Mutations in a minibinder against a Bacteroides ParE-like toxin

The target is a ParE-like toxin of a type II toxin-antitoxin system from Bacteroides.

Target sequence: MMKIAWTIRAQKRVIEILEYSQQEFGNKAADRLARTIEQKTLQLINNPFRGPVELILAKEKQISCRYLLVNPYKIIYYVDEKEETIFIVTLFHTHQHPSKLNREVGL

Starting binder sequence: MVLSEEMKKRIEEYLKKNGMKKLVELQEGVYIYKDKKGKYYIYSKKVGILFKIEAESVEEVIEVYKNS

In silico complex, binder last:
Amino acid sequence: MMKIAWTIRAQKRVIEILEYSQQEFGNKAADRLARTIEQKTLQLINNPFRGPVELILAKEKQISCRYLLVNPYKIIYYVDEKEETIFIVTLFHTHQHPSKLNREVGL
Amino acid sequence: MVLSEEMKKRIEEYLKKNGMKKLVELQEGVYIYKDKKGKYYIYSKKVGILFKIEAESVEEVIEVYKNS
């Protein structure tokens, strides 16, 4: 069974996103966003390849990352089949400049 | 991952009960903890989130957090 691991960057991004949501839209909205993020990522355990390939990263970094949508964010992940682990790499706002996404996926 | 005040209390009680050691404040309200087995965690008090971290040292956590 696949395991889910969150990178430090992904954890920092979740904190920032939820703090922003809480400040701008209140506690209930932030809680709903947090629950949706959790639910979507847990779905990967039984269907790791459900998310489409993130083509910007495939072109720029030669990395096979995929994404899930939790509007307005993308959850960027990759599947390490050898380690049976899904790595949540970052969360990214869909309307931000693609060069920012490339910086956040740096290994 | 939790936002409620009740869950913040539960997380903080969990940290105490398990003898988790607070090591570093990364920013206001965001802390690195270490359990008795040497595993690292980030706790954000503002939003009530506790995450386990795959890291070999506290310095690794700090560096990656600052650069992300």
């Amino acid at each position: 069974m696949m395991k889910i691991a969150w990178t430090i960057r992904a954890q920092k991004r979740v904190i920032e996103i939820l703090e922003y949501s809480q400040q701008e839209f209140g506690n209930k909205a932030a809680d709903r966003l947090a629950r949706t993020i959790e639910q979507k990522t847990l779905q990967l355990i039984n269907n790791p390849f459900r998310g489409p390939v993130e083509l910007i990263l495939a072109k720029e970094k030669q990395i096979s990352c995929r994404y899930l949508l939790v509007n307005p964010y993308k959850i960027i992940y990759y599947v390490d089949e050898k380690e049976e682990t899904i790595f949540i790499v970052t969360l990214f706002h869909t309307h931000q400049h693609p060069s920012k996404l490339n910086r956040e996926v740096g290994l | 991952m939790v936002l409620s005040e009740e869950m913040k209390k539960r997380i903080e009680e969990y940290l105490k009960k398990n003898g988790m050691k607070k090591l570093v404040e990364l920013q206001e309200g965001v802390y690195i903890y270490k359990d008795k087995k040497g595993k690292y965690y980030i706790y954000s008090k503002k939003v009530g989130i506790l995450f386990k971290i795959e890291a070999e040292s506290v310095e690794e956590v700090i560096e990656v957090y600052k650069n992300s």

All structures and outcomes here are computed predictions, and no binding has been measured.

1. Problem: Binder Asn67, in helix 2, only grazes target Arg9. What does p.Asn67Asp do to predicted affinity? Solution: It leaves it about unchanged. Asp67 makes no lasting target contact, so its negative charge seems to gain nothing from the arginine. The starting sequence remains the working design.

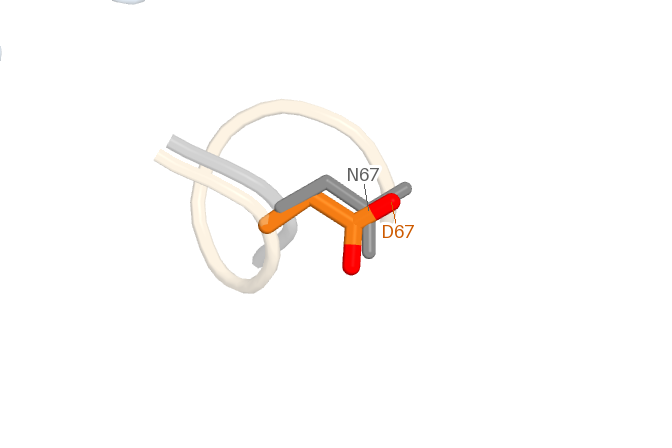
The p.Asn67Asp site, with no target residue near enough to draw; close-ups show old side chains in gray, new ones in orange and target residues in blue. Dashes in these pictures mark polar contacts in a single prediction; only those that persist from model to model count as bonds in the text.

2. Problem: Binder Lys52, in strand 4, brushes target Gln11. Binder Tyr65, in helix 2, rests against target Ile8 and Lys12, with a backbone hydrogen bond to the latter. What's the verdict on p.Lys52Ser/p.Tyr65Glu? Solution: Unfavourable, with weaker predicted binding. The variant cannot be placed reliably on the target. Trading an aromatic ring for a charge beside isoleucine is a plausible cause, though neither mutation is tested alone.

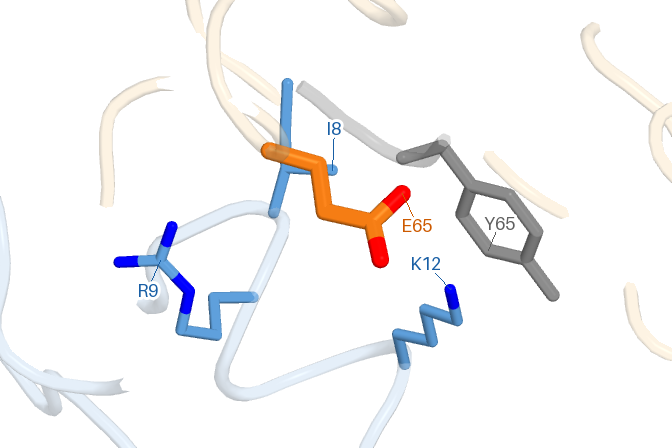
The p.Tyr65Glu mutation, overlaid on the working design's pose, with target Ile8, Arg9 and Lys12.

3. Problem: The binder's loop residue Lys46 contacts target Glu19, its strand 4 Phe51 meets target Trp6 and Gln11, and its helix 2 Val61 grazes target Ile8. Is predicted binding lower or higher after p.Lys46His/p.Phe51Asn/p.Val61Ala? Solution: Neither; essentially the same. The binder shifts, bringing its His46 against target Ile15 and leaving its Ala61 without steady contact. Binder Asn51 hydrogen-bonds to target Gln11 and the backbone of target Trp6, perhaps offsetting the lost ring. The working design stays.

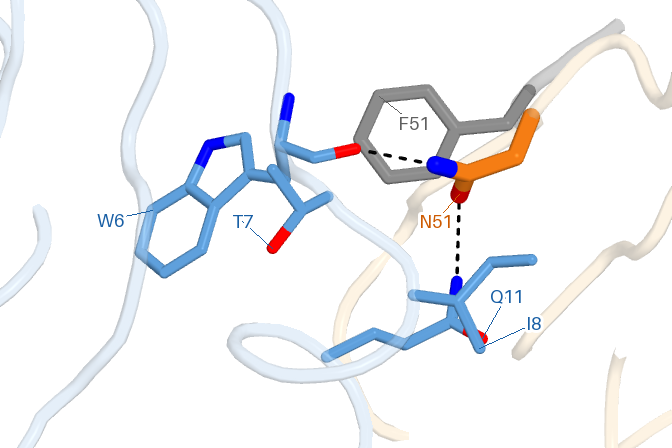
The p.Phe51Asn mutation, with the old binder overlaid on the new pose, beside target Trp6, Thr7, Ile8 and Gln11.

4. Problem: Binder Leu3, in helix 1, lies against target Ala30, Asp31 and Ala34. Binder Phe51 meets target Trp6 and Gln11, and binder Lys52 brushes that glutamine. What does p.Leu3Ala/p.Phe51Tyr/p.Lys52Ala do to predicted affinity? Solution: It lowers it. No dependable binding arrangement emerges, so contacts cannot show whether the added hydroxyl or a shortened side chain is responsible.

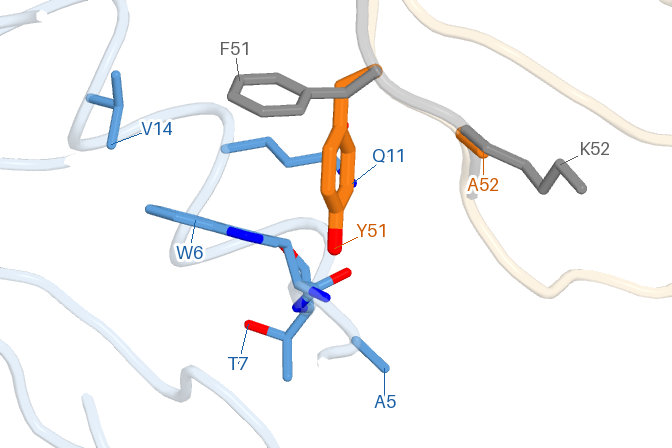
The p.Phe51Tyr/p.Lys52Ala mutations, overlaid on the working design's pose, with target Ala5, Trp6, Thr7, Gln11 and Val14.

5. Problem: Binder Gln27, in strand 1, just reaches target Glu19, while binder Tyr65 rests against target Ile8 and Lys12. What's the verdict on p.Gln27Lys/p.Tyr65Trp? Solution: Favourable: predicted binding improves greatly, and this becomes the working design. Binder Lys27 forms a salt bridge with target Glu19, and binder Trp65 keeps the tyrosine's packing and backbone hydrogen bond. The binder's first three residues gain contacts at target Asp31, Arg35 and Glu38, while its Ile53 leaves target Ile8. Charge pairing and a broader ring may both help, but their contributions are not separated.

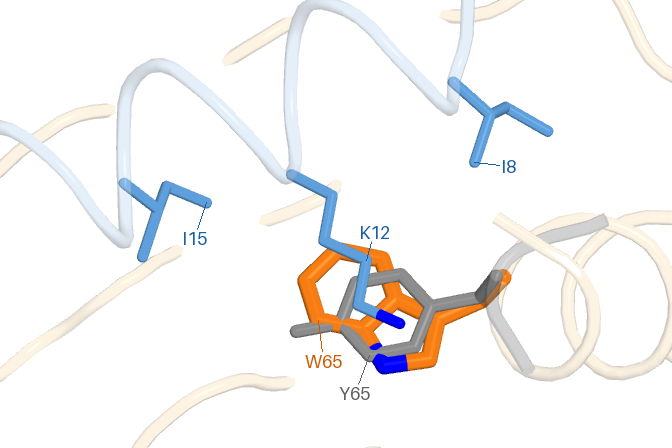
The p.Tyr65Trp mutation with target Ile8, Lys12 and Ile15.

6. Problem: In the binder's loops, Lys46 contacts target Glu19, Val47 contacts target Leu18 and Glu19, and Ser68 contacts target Arg9. Binder Lys46 and Ser68 also make backbone hydrogen bonds with target Gln22 and Lys12, respectively. Is predicted binding lower or higher after p.Lys46Leu/p.Val47His/p.Ser68Trp? Solution: Much lower. The variant's placement is uncertain. Bulkier side chains at binder positions 47 and 68 may crowd the target helix.

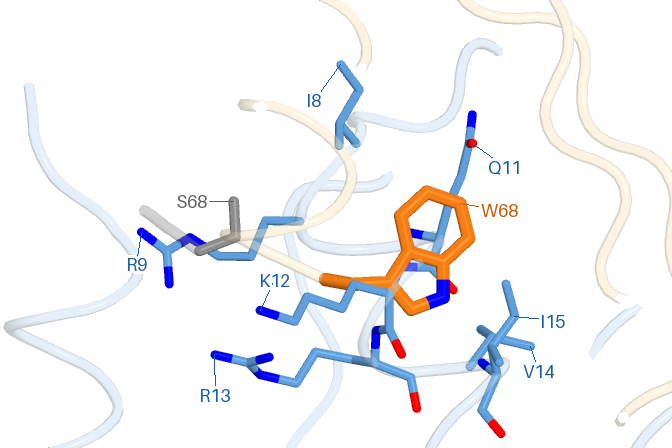
The p.Ser68Trp mutation, overlaid on the working design's pose, with target Ile8, Arg9 and Gln11 through Ile15.

7. Problem: The binder's terminal Met1 touches target Ala34, Ile37 and Glu38, with a backbone hydrogen bond to the last. What does p.Met1Glu do to predicted affinity? Solution: It leaves it essentially unchanged. Binder Glu1 finds no steady partner, binder Leu3 loses its backbone hydrogen bond to target Asp31, and binder Ile53 returns to target Ile8. The methionine's contacts appear dispensable, but the mutation is not carried forward.

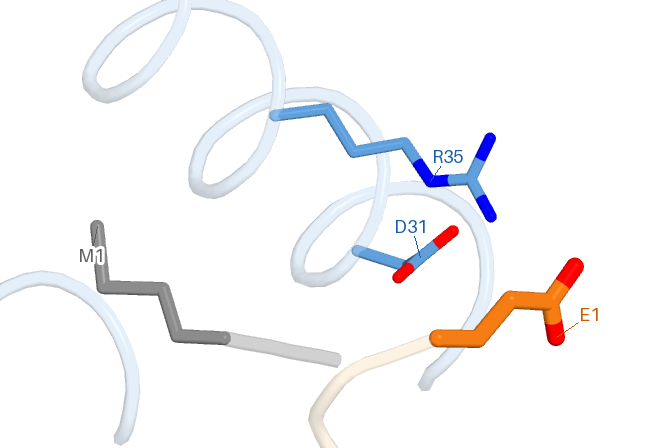
The p.Met1Glu mutation, with the old binder overlaid on the new pose, beside target Asp31 and Arg35.

8. Problem: Binder Val2, in the opening loop, touches target Arg35; binder Leu3 meets target Ala30 and Asp31; and binder Ser68 engages target Arg9 and Lys12. What's the verdict on p.Val2Asn/p.Leu3Ala/p.Ser68Ala? Solution: Favourable: predicted binding improves, and all three enter the working design. Binder Asn2 and Ala3 only skim target Asn27 and Asp31, respectively. The backbone hydrogen bond to that aspartate passes to binder Ser4, and binder Met1 releases target Glu38. Binder Ala68 keeps the serine's contacts. These changes do not clearly explain the gain.

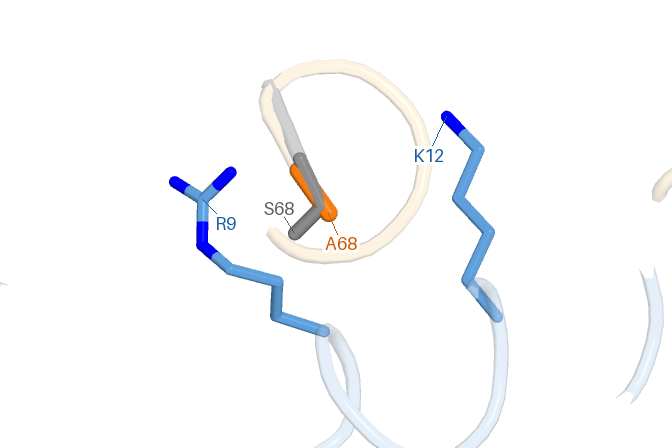
The p.Ser68Ala mutation with target Arg9 and Lys12.

9. Problem: Binder Ser4 has a backbone hydrogen bond to target Asp31, and binder Lys27 pairs with target Glu19. Binder Ile49, in strand 4, lightly touches target Val14, Ile15 and Leu18. What does p.Ser4Glu/p.Lys27Ser/p.Ile49Ala do to predicted affinity? Solution: It lowers it sharply. Binder Glu4 hydrogen-bonds to target Gln22 instead, while binder Ser27 and Ala49 hold no steady contact. Losing the salt bridge and some nonpolar surface probably outweighs the new bond.

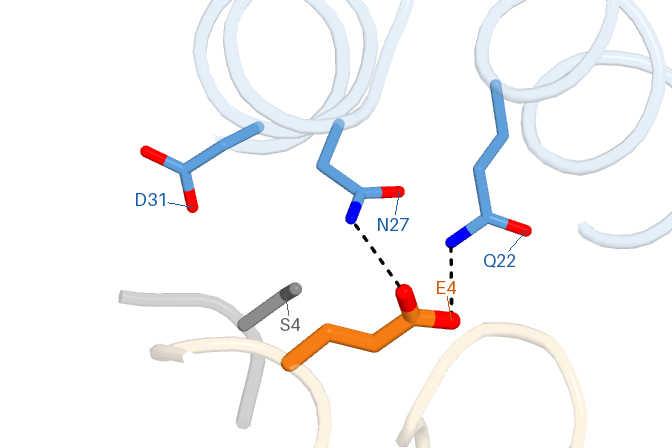
The p.Ser4Glu mutation with target Gln22, Asn27 and Asp31.

10. Problem: Binder Phe51 now nestles against target Trp6, Gln11, Val14 and Ile15. Is predicted binding lower or higher after p.Phe51Met? Solution: Lower. The methionine keeps target Gln11, Val14 and Ile15 but loses Trp6. A flexible chain apparently fills this largely nonpolar patch less well than a flat ring.

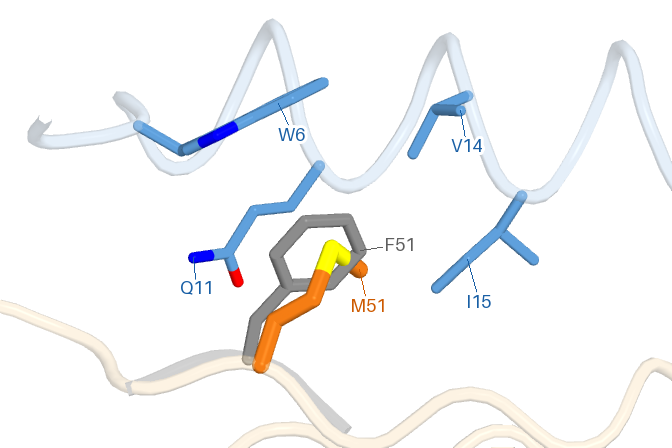
The p.Phe51Met mutation with target Trp6, Gln11, Val14 and Ile15.

11. Problem: Binder Phe51 again starts against target Trp6, Gln11, Val14 and Ile15. What's the verdict on p.Phe51Leu? Solution: Unfavourable, with much weaker predicted binding. The leucine retains only target Gln11, which binder Ile53 now touches too. Leucine probably lacks the reach to span the patch, so hydrophobicity alone seems insufficient.

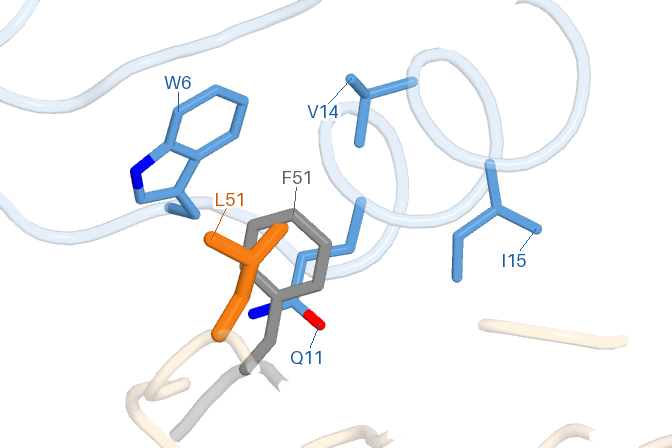
The p.Phe51Leu mutation with target Trp6, Gln11, Val14 and Ile15.

12. Problem: Binder Ile42, in strand 3, skims target Ile8, Gln11 and Ile15. Binder Val61 sits against target Ile8, and binder Ala68 meets target Arg9 and has a backbone hydrogen bond to target Lys12. Is predicted binding lower or higher after p.Ile42Val/p.Val61Ala/p.Ala68Gly? Solution: Much lower. Binder Val42 only brushes target Gln11, binder Ala61 loses steady contact, and binder Gly68 grazes target Ile8, Arg9 and Lys12 without the hydrogen bond. Binder Trp65 gains target Gln11, but binder Val30 loses target Ile15. Together the truncations probably loosen the packing, and glycine may make the terminus floppier.

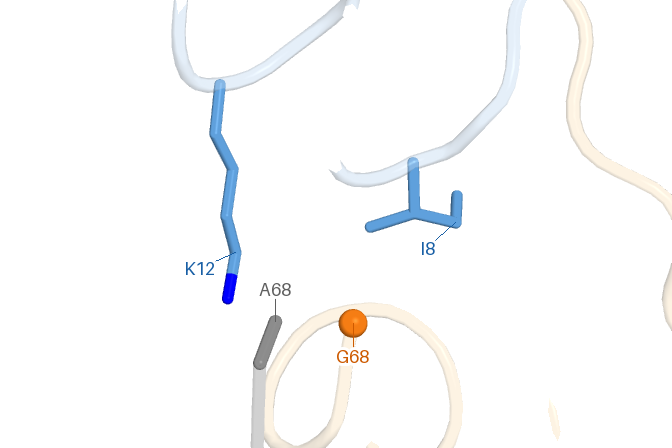
The p.Ala68Gly mutation, with the old binder overlaid on the new pose, beside target Ile8 and Lys12.

13. Problem: Binder Asn67 still lies just within reach of target Arg9. What does p.Asn67His do to predicted affinity? Solution: It leaves it about the same, and the working design stands. The histidine's contact with that arginine is also marginal. As with aspartate, the result suggests a peripheral position.

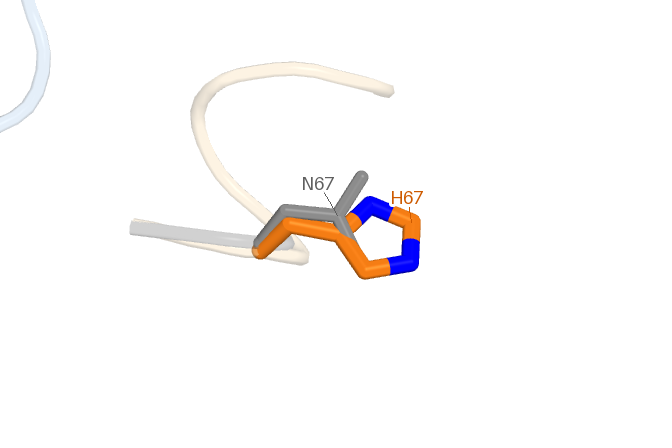
The p.Asn67His site, with no target residue near enough to draw.

14. Problem: Binder Ser57, in a loop, has no steady target partner, whereas binder Trp65 now covers target Ile8, Lys12 and Ile15. What's the verdict on p.Ser57Asp/p.Trp65Phe? Solution: Unfavourable, with weaker predicted binding. Binder Asp57 also lacks a partner. Binder Phe65 keeps the backbone hydrogen bond and its packing against target Ile8 and Lys12, but misses Ile15. The smaller ring is the likelier cause, although an effect of the added charge is not excluded.

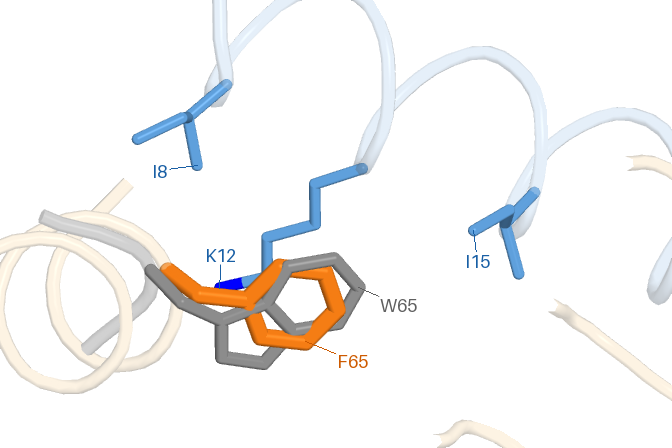
The p.Trp65Phe mutation with target Ile8, Lys12 and Ile15.

15. Problem: Binder Ile53, in the loop after strand 4, leans on target Ile8. Is predicted binding lower or higher after p.Ile53Val? Solution: Higher, and the mutation joins the working design. The valine touches the same target residue, so the contacts do not explain the gain. The smaller branched side chain may simply fit more easily.

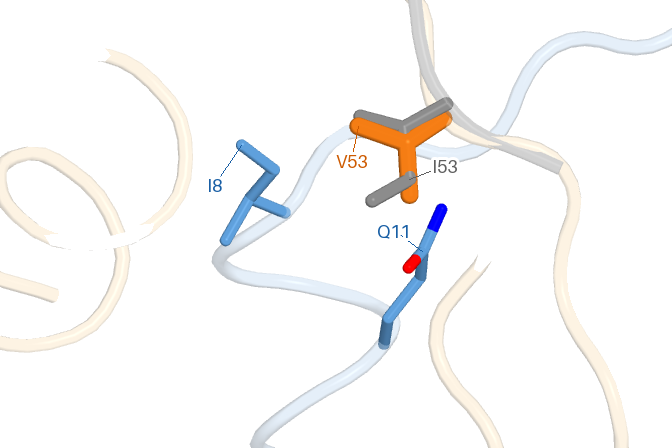
The p.Ile53Val mutation with target Ile8 and Gln11.

16. Problem: Binder Val30, in strand 2, presses against target Ile15, and binder Ile42 skims target Ile8, Gln11 and Ile15. Binder Lys52 has a backbone hydrogen bond to target Gln11. What does p.Val30Glu/p.Ile42Glu/p.Lys52Tyr do to predicted affinity? Solution: It lowers it greatly, and no reliable placement emerges. Burying two carboxylates near the target's isoleucines is probably costly, though the tyrosine may contribute too.

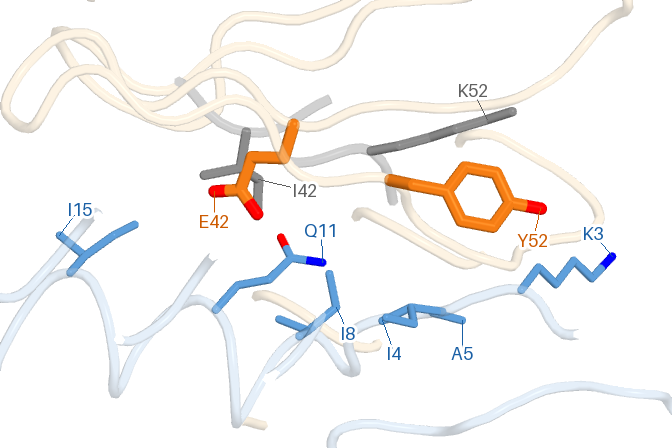
The p.Ile42Glu/p.Lys52Tyr mutations with target Lys3, Ile4, Ala5, Ile8, Gln11 and Ile15.

The best design overall is variant 15, carrying p.Val2Asn/p.Leu3Ala/p.Gln27Lys/p.Ile53Val/p.Tyr65Trp/p.Ser68Ala. Its interface is modelled confidently, and it is predicted to bind far better than the start.

Final binder sequence: MNASEEMKKRIEEYLKKNGMKKLVELKEGVYIYKDKKGKYYIYSKKVGILFKVEAESVEEVIEVWKNA

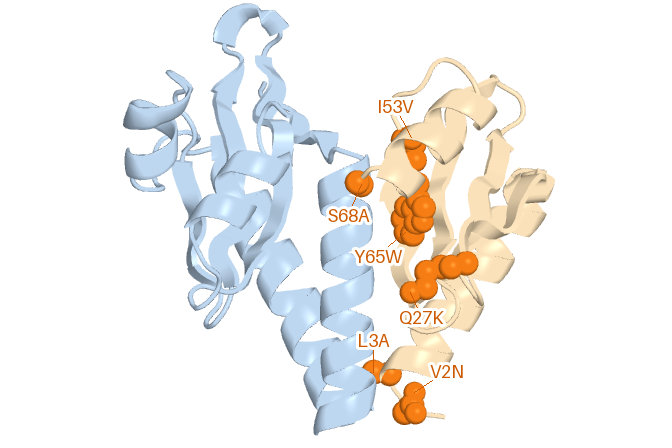
The whole final complex, with the target in pale blue, the binder in pale orange and side chains that differ from the start as orange spheres.

The predictions favour a binder that covers the nonpolar face of the target helix at Ile8, Val14, Ile15 and Leu18, along with neighbouring Trp6. Two binder aromatics appear central: Phe51 outperforms methionine and leucine, and Trp65 can reach target Ile15. Around them, the binder's Val30, Val47, Ile49, Val53 and Val64 supply compact hydrophobic packing, with valine preferred to isoleucine at 53. The favoured design also pairs a positive Lys27 with target Glu19, keeps a small Ala68, and makes backbone hydrogen bonds from binder positions 4, 46, 52, 65 and 68. Binder positions 1 and 67 tolerate the substitutions tried.

On the less certain evidence of combined mutations, the predictions favour avoiding acidic side chains at binder positions 30, 42 and 65, extra bulk at 47 and 68, loss of the salt bridge, and trimming several packing residues at once.